Scientist: The target is the bacterial hydrogenase assembly protein HypC: MCLGIPGKVIEIWEEAGTRMSTVEFGGTTKTVCLAYLPDMQVGEYTIVHAGFAITRLDEASANETLQMFADLGVLDDELAGEQPDRHETPGDMKRNSA

The starting minibinder is: SEKELKEIARIDYEIMKEVLRKKNGLGPGEENFSDEDMKYIKRFMRITAKNSPHPEEMKKIMDKILNQ

Predicted complex (target, then binder):
Amino acid sequence: MCLGIPGKVIEIWEEAGTRMSTVEFGGTTKTVCLAYLPDMQVGEYTIVHAGFAITRLDEASANETLQMFADLGVLDDELAGEQPDRHETPGDMKRNSA
Amino acid sequence: SEKELKEIARIDYEIMKEVLRKKNGLGPGEENFSDEDMKYIKRFMRITAKNSPHPEEMKKIMDKILNQ
């Protein structure tokens, strides 16, 4: 779980009138609902809870949050706890970089 | 709405508390955070409050949560 780690919105689309997004946390992504933050834009950062974006962060604030987690010594644990879902190619393949 | 702001503030607070519980090896629901841990909680909530569409109202809500 990427608990508290800001993720970057990299894609937005609409399903049945609800804005949906792909949010990237380090090397992993998650599908995230934007119903609480309908004005989010690609390139902005958010904190996700229970599949919803709940807090918008500008880039400076996202970086400050990441620095705080690094200072706590928890950044690698939180990113590892949100280990990437095995996309289509589990095993020794490198992570999907596209 | 004020109800939505309160829910977001509560979620932000709980998120940071859980991060610190995991760092410190605390059990679920434990709130024996050090003064230094409380500084990180405050910093996290300040960051999220200033990014809110209603930053002054969010700050007041978060101050109430932190002073409980």

Colleague: All the structures and effects we discuss come from computational prediction, not from measurement.

Scientist: Would you expect E18D, F44L and I47R together to loosen the binder's hold on the target?

Colleague: Yes, the predicted hold is far looser, with no reliable bound arrangement. In the starting design, E18 on the first helix touches target L3. On the second, F44 nestles against the target's I47, T65 and M68, and the binder's own I47 lies against target S61 and E64. Shrinking F44 may leave a hydrophobic gap, but these mutations can't be judged separately here. The starting design remains our baseline.

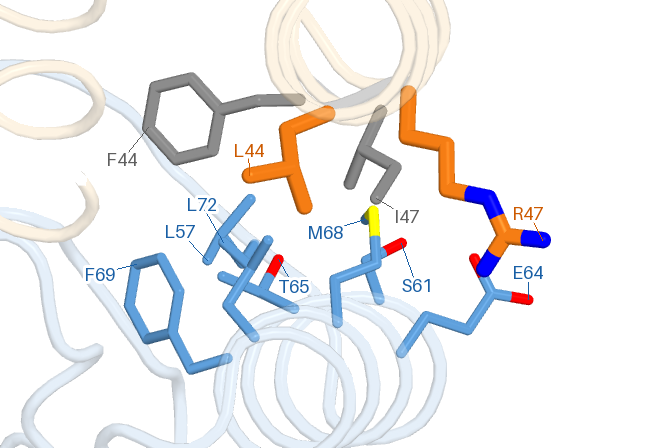
F44L and I47R near target S61, E64, T65 and M68, with old side chains gray, new ones orange and target residues blue. In every panel, a dashed line is a polar contact in that particular model; the description keeps to bonds found in a majority of the models.

Scientist: How should the Y40P variant rank against the baseline?

Colleague: About level in predicted binding, so it isn't kept. Y40, on the second helix, rests against target M68 and L72, while proline reaches only L72. Binder D12 also loses its hydrogen bond to target T55, and binder V19 its contact with target L3. The aromatic ring seems dispensable, though the contacts don't explain why these losses cost so little.

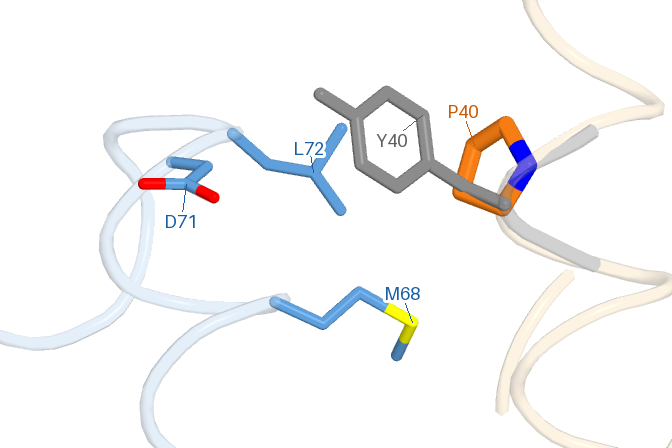
Y40P beside target M68, D71 and L72.

Scientist: Any binding benefit from R43L, T48N and N51D?

Colleague: None, the combination is a predicted liability. All sit on the second helix. Leucine at 43 still touches target M68 but gives up arginine's salt bridge to E64. Asparagine at 48 keeps the contact with target T55. Aspartate at 51 retains the hydrogen bonds to target S61 and the D58 backbone, but loses R56 and brings a negative charge close to D58. Poorer charge matching is a plausible cause, though no single mutation can be blamed.

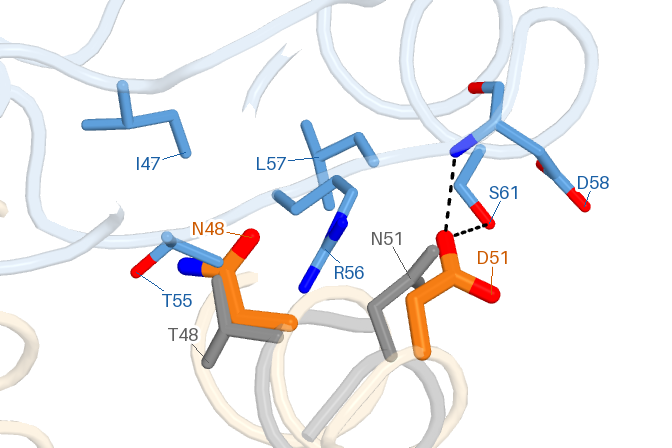
N51D and T48N near target T55, R56, D58 and S61.

Scientist: Do E18F, R43V and N51I make a better or a worse binder?

Colleague: A far worse one, by prediction, and no convincing complex forms. Hydrophobic side chains replace polar ones throughout. Valine can't reproduce R43's salt bridge to target E64, and isoleucine's side chain can't hydrogen bond as N51 does at target D58 and S61. Those losses could matter, as could the bulky ring at 18, where glutamate touches target L3.

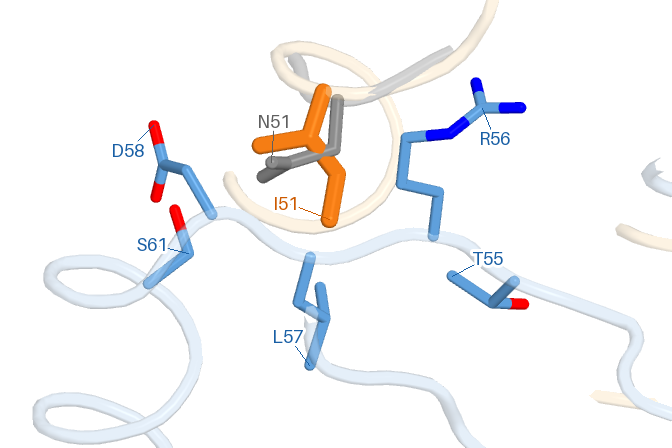
N51I, laid onto the earlier design's pose, near target L57, D58 and S61.

Scientist: Would L26G, N32E and F33L disrupt binding?

Colleague: Yes, predicted binding is weaker. These loop positions make no lasting contact with the target before or after, yet the helices' contacts shift. Binder V19 trades target L3 for V74, K23 loses target V74, D12 loses its hydrogen bond to target T55, and Y40 gains target D71. Perhaps the loop helps position the helices. We keep the original loop.

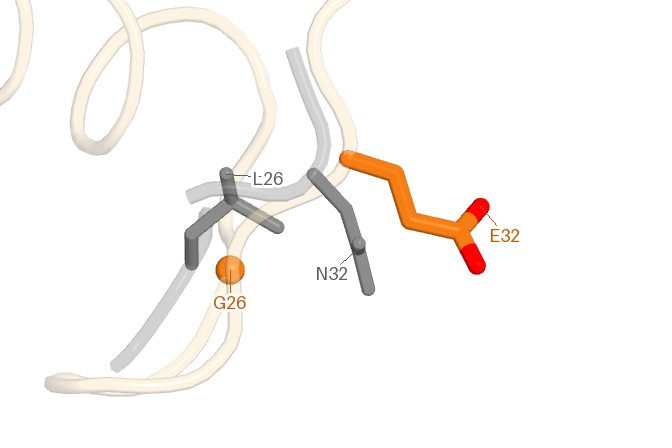
L26G and N32E, with no target residue close enough to be drawn.

Scientist: Would you expect I8T to loosen the hold?

Colleague: No, it's predicted to tighten it. Position 8, on the first helix, only grazes target I54 and T55, whether it is isoleucine or threonine. A smaller, more polar side chain may suit this edge of the interface, but the contacts don't account for the gain. I8T enters the baseline.

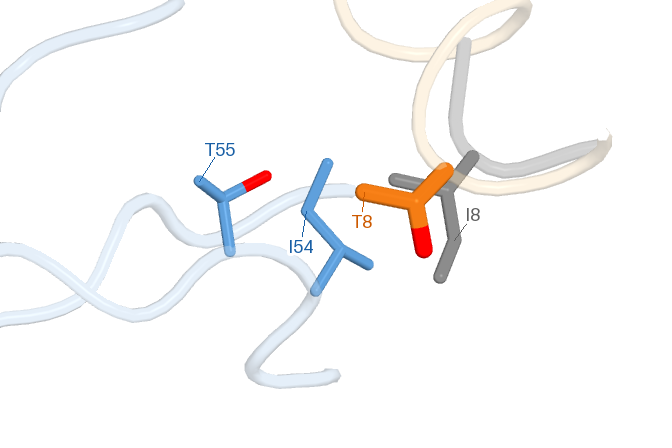
I8T beside target I54 and T55.

Scientist: Where should V19F rank against that baseline?

Colleague: Far below it in predicted binding. V19, on the first helix, touches target L3 and V74. Phenylalanine keeps those and adds target I5 and F69, but binder I15 loses its contact with L3. The ring probably crowds a spot sized for something smaller, so touching more of the target needn't mean fitting it better. Valine stays.

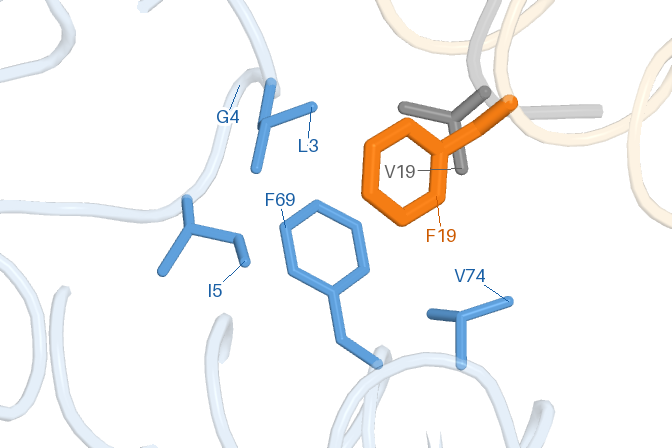
V19F among target L3, I5, F69 and V74.

Scientist: Is there any benefit from T48V?

Colleague: Yes, a predicted benefit. Both residues lie against target T55 from the second helix. Valine has nearly threonine's shape, with a methyl in place of the hydroxyl. That hydroxyl shows no hydrogen bond to the target, so a nonpolar group may be easier to bury there. The baseline now carries I8T and T48V.

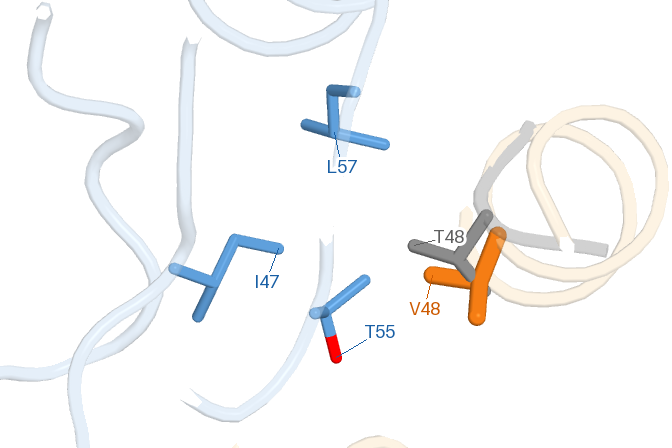
T48V near target I47, T55 and L57.

Scientist: Does L20D give a better or a worse binder?

Colleague: A far worse one in the prediction, which finds no dependable docking position. L20, on the first helix, makes a hydrophobic contact with target L72. Aspartate is shorter and charged, and shedding its water to sit against a leucine is likely to be costly.

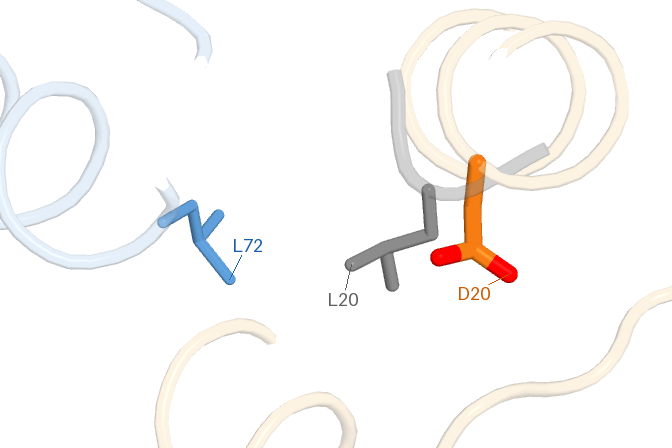
L20D, laid onto the earlier design's pose, beside target L72.

Scientist: Would L20M, K23W and N51P disrupt binding?

Colleague: Yes, severely in the model, leaving no trustworthy complex. In the baseline, L20 meets target L72, K23 lies along target L72 and V74, and N51 hydrogen bonds to target S61 and the D58 backbone. Proline removes that amide side chain and could distort the helix, while tryptophan adds considerable bulk. Their separate effects are unknown.

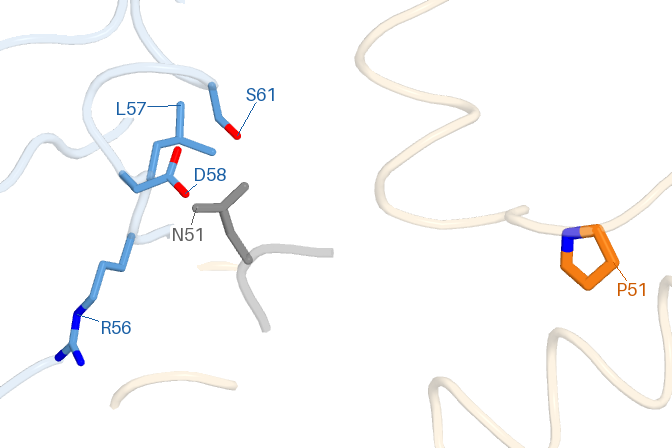
N51P, laid onto the earlier design's pose, near target L57, D58 and S61.

Scientist: Would you expect F44E, I47F and V48T to loosen the hold?

Colleague: Yes, the predicted hold is much looser, and the binder's placement is uncertain. Glutamate puts a charge where F44 meets the target's I47, T65 and M68. Phenylalanine enlarges the side chain facing target S61 and E64, and V48T undoes the earlier gain beside target T55. I suspect the charge most, but it isn't tested alone.

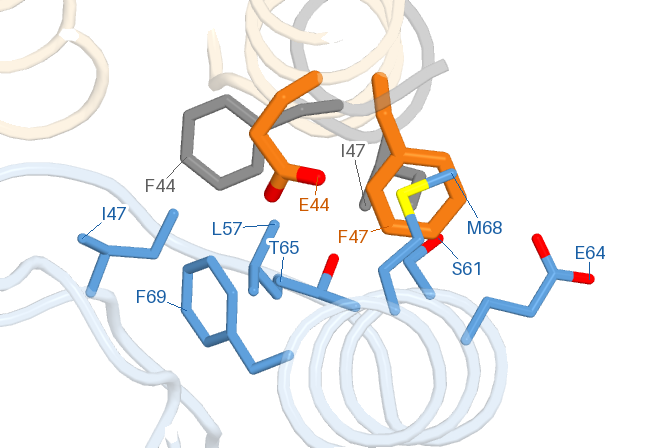
F44E and I47F near the target's I47, S61, E64, T65 and M68.

Scientist: How should I15W rank against the baseline?

Colleague: Below it in predicted binding. I15, on the first helix, touches target L3 and H49. Tryptophan keeps H49 but exchanges L3 for G4, and binder E18 loses L3 too. Binder V19 gains target V74 and N51 gains target R56, evidently without making up the difference. As with V19F, a large ring seems to disturb the fit around L3.

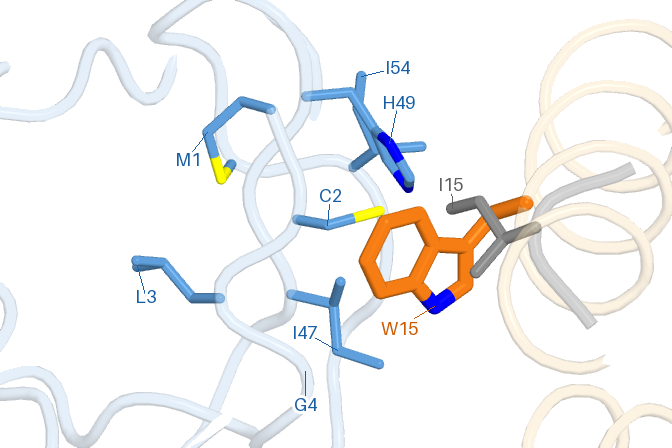
I15W near target L3, G4 and H49.

Scientist: Any benefit from V19L, F44M and K50R?

Colleague: None. They're a large predicted liability, with no credible bound structure. In this baseline, V19 touches target L3 and F69, F44 sits against the target's I47, T65 and M68, and K50 forms a salt bridge with target E64. Each swap keeps the general chemistry, so shape may be the problem, though we can't say at which position.

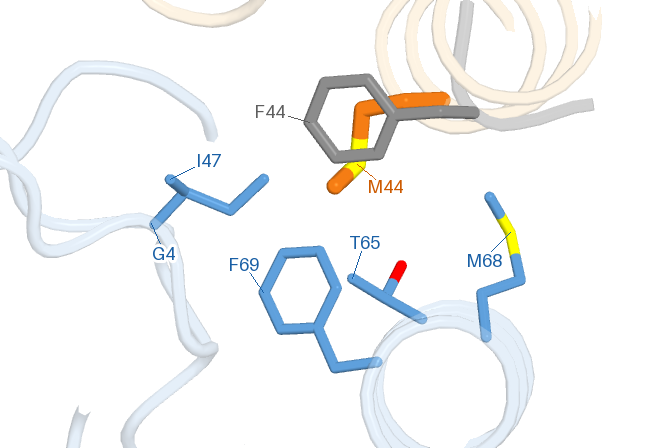
F44M near the target's I47, T65, M68 and F69.

Scientist: Does K50G make the binder better or worse?

Colleague: Neither, predicted binding stays comparable, and the baseline is unchanged. Glycine removes the salt bridge from the second helix's K50 to target E64 and makes no lasting contact of its own. That bridge seems to add little, perhaps because binder R43 also pairs with E64.

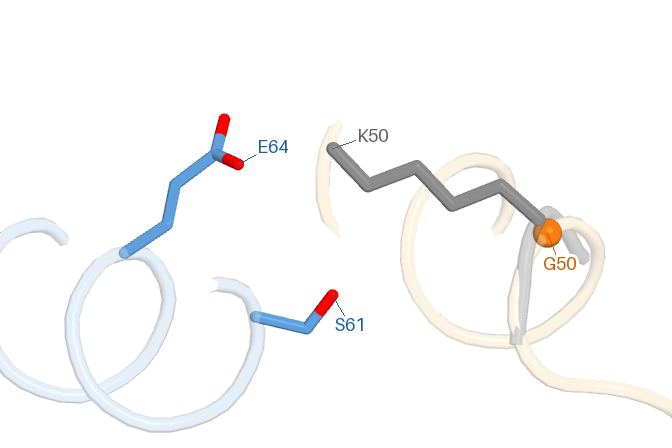
K50G near target S61 and E64.

Scientist: Would F44L on its own disrupt binding?

Colleague: Yes, predicted binding falls sharply, and the model can't place the binder with confidence. Leucine is hydrophobic, but it lacks the broad ring that F44 sets against the target's I47, T65 and M68. This patch apparently needs that size and shape, which could also explain the earlier variants with leucine, glutamate or methionine here.

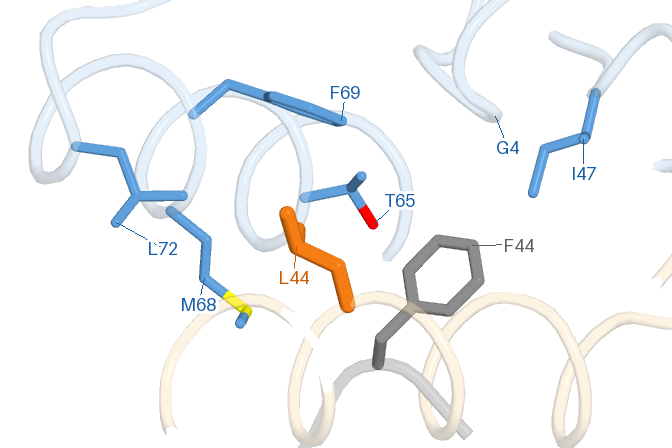
F44L near the target's I47, T65, M68 and F69.

Scientist: Would you expect I11P, Y40F and R43K to loosen the hold?

Colleague: Yes, the modelled hold loosens. I11, on the first helix, rests against target H49 and I54, whereas proline only brushes I54 and may bend the helix. Phenylalanine at 40 adds target F69 to M68 and L72. Lysine at 43 still touches target M68 but loses the E64 salt bridge, and binder M16 and F44 both lose M68. These losses may outweigh the new contact, so we keep none of the mutations.

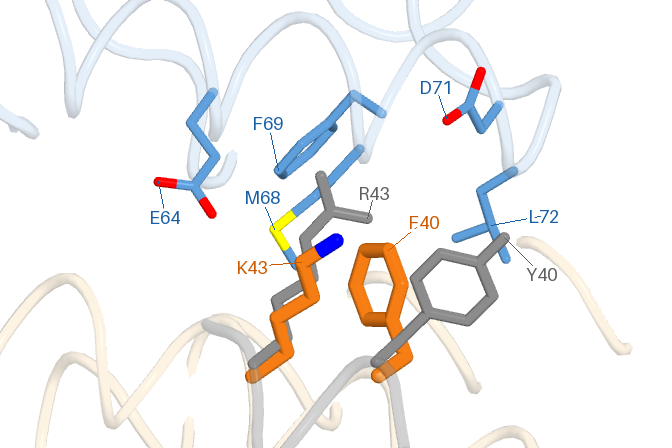
Y40F and R43K near target E64, M68, F69 and L72.

Scientist: Where should a variant with Y13H, K50E and M62A rank?

Colleague: Above the baseline in predicted binding, so all of them are carried forward. Position 13, on the first helix, and position 62, on the third, have no persistent target contact before or after. K50E gives up the salt bridge to target E64, which K50G already suggests is expendable. The contacts don't explain the improvement, and no single mutation can take the credit.

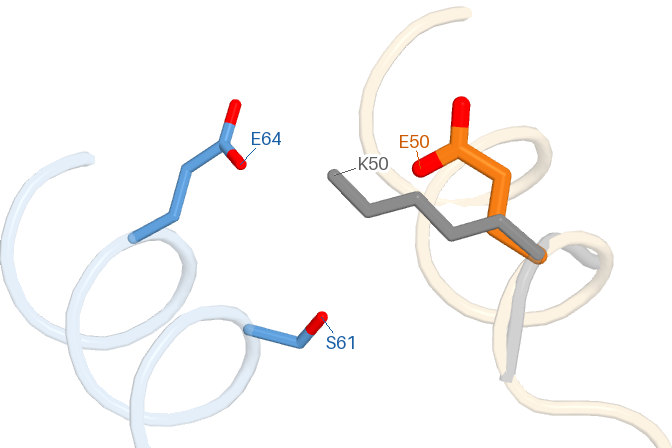
K50E near target S61 and E64.

Scientist: Which design is best overall?

Colleague: This last one, carrying I8T, Y13H, T48V, K50E and M62A. Its predicted binding is far better than the starting design's, and its interface is modelled with confidence.

Its sequence is: SEKELKETARIDHEIMKEVLRKKNGLGPGEENFSDEDMKYIKRFMRIVAENSPHPEEMKKIADKILNQ

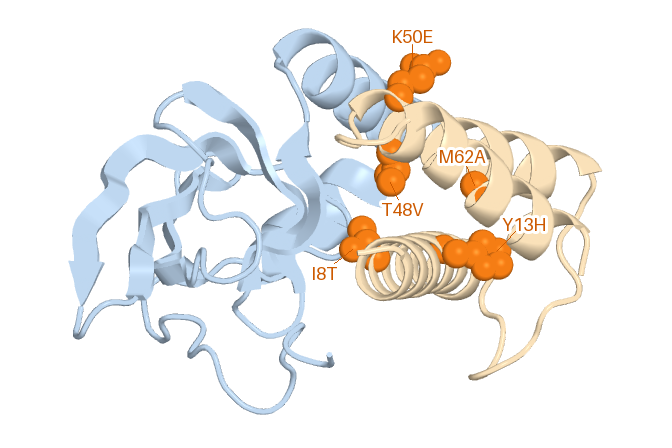
The whole final complex, with the target pale blue, the binder pale orange and side chains that differ from the start as orange spheres.

Scientist: So what does this target want from a binder?

Colleague: The predictions favor closely fitted hydrophobic side chains on the first two helices. Keep phenylalanine at binder position 44 against the target's I47, T65 and M68, and leucine at 20 against target L72. Compact, branched I15 and V19 suit the area around target L3, and valine beats threonine at 48 beside target T55. Binder I11, M16 and I47 also line the interface, though none is tested alone.

Around that core, the best design has threonine at 8, hydrogen bonds from D12 to target T55 and from N51 to target D58 and S61, and salt bridges from R43 to target E64 and from K22 to target E78. Variants changing R43 or N51 all fare worse in prediction, but always alongside other mutations. Positions 40 and 50 look more forgiving.

The predictions argue against shrinking F44, putting a charge like aspartate at 20, or forcing large rings into 15 and 19. They also favor care with the loop, where changes can weaken modelled binding without touching the target.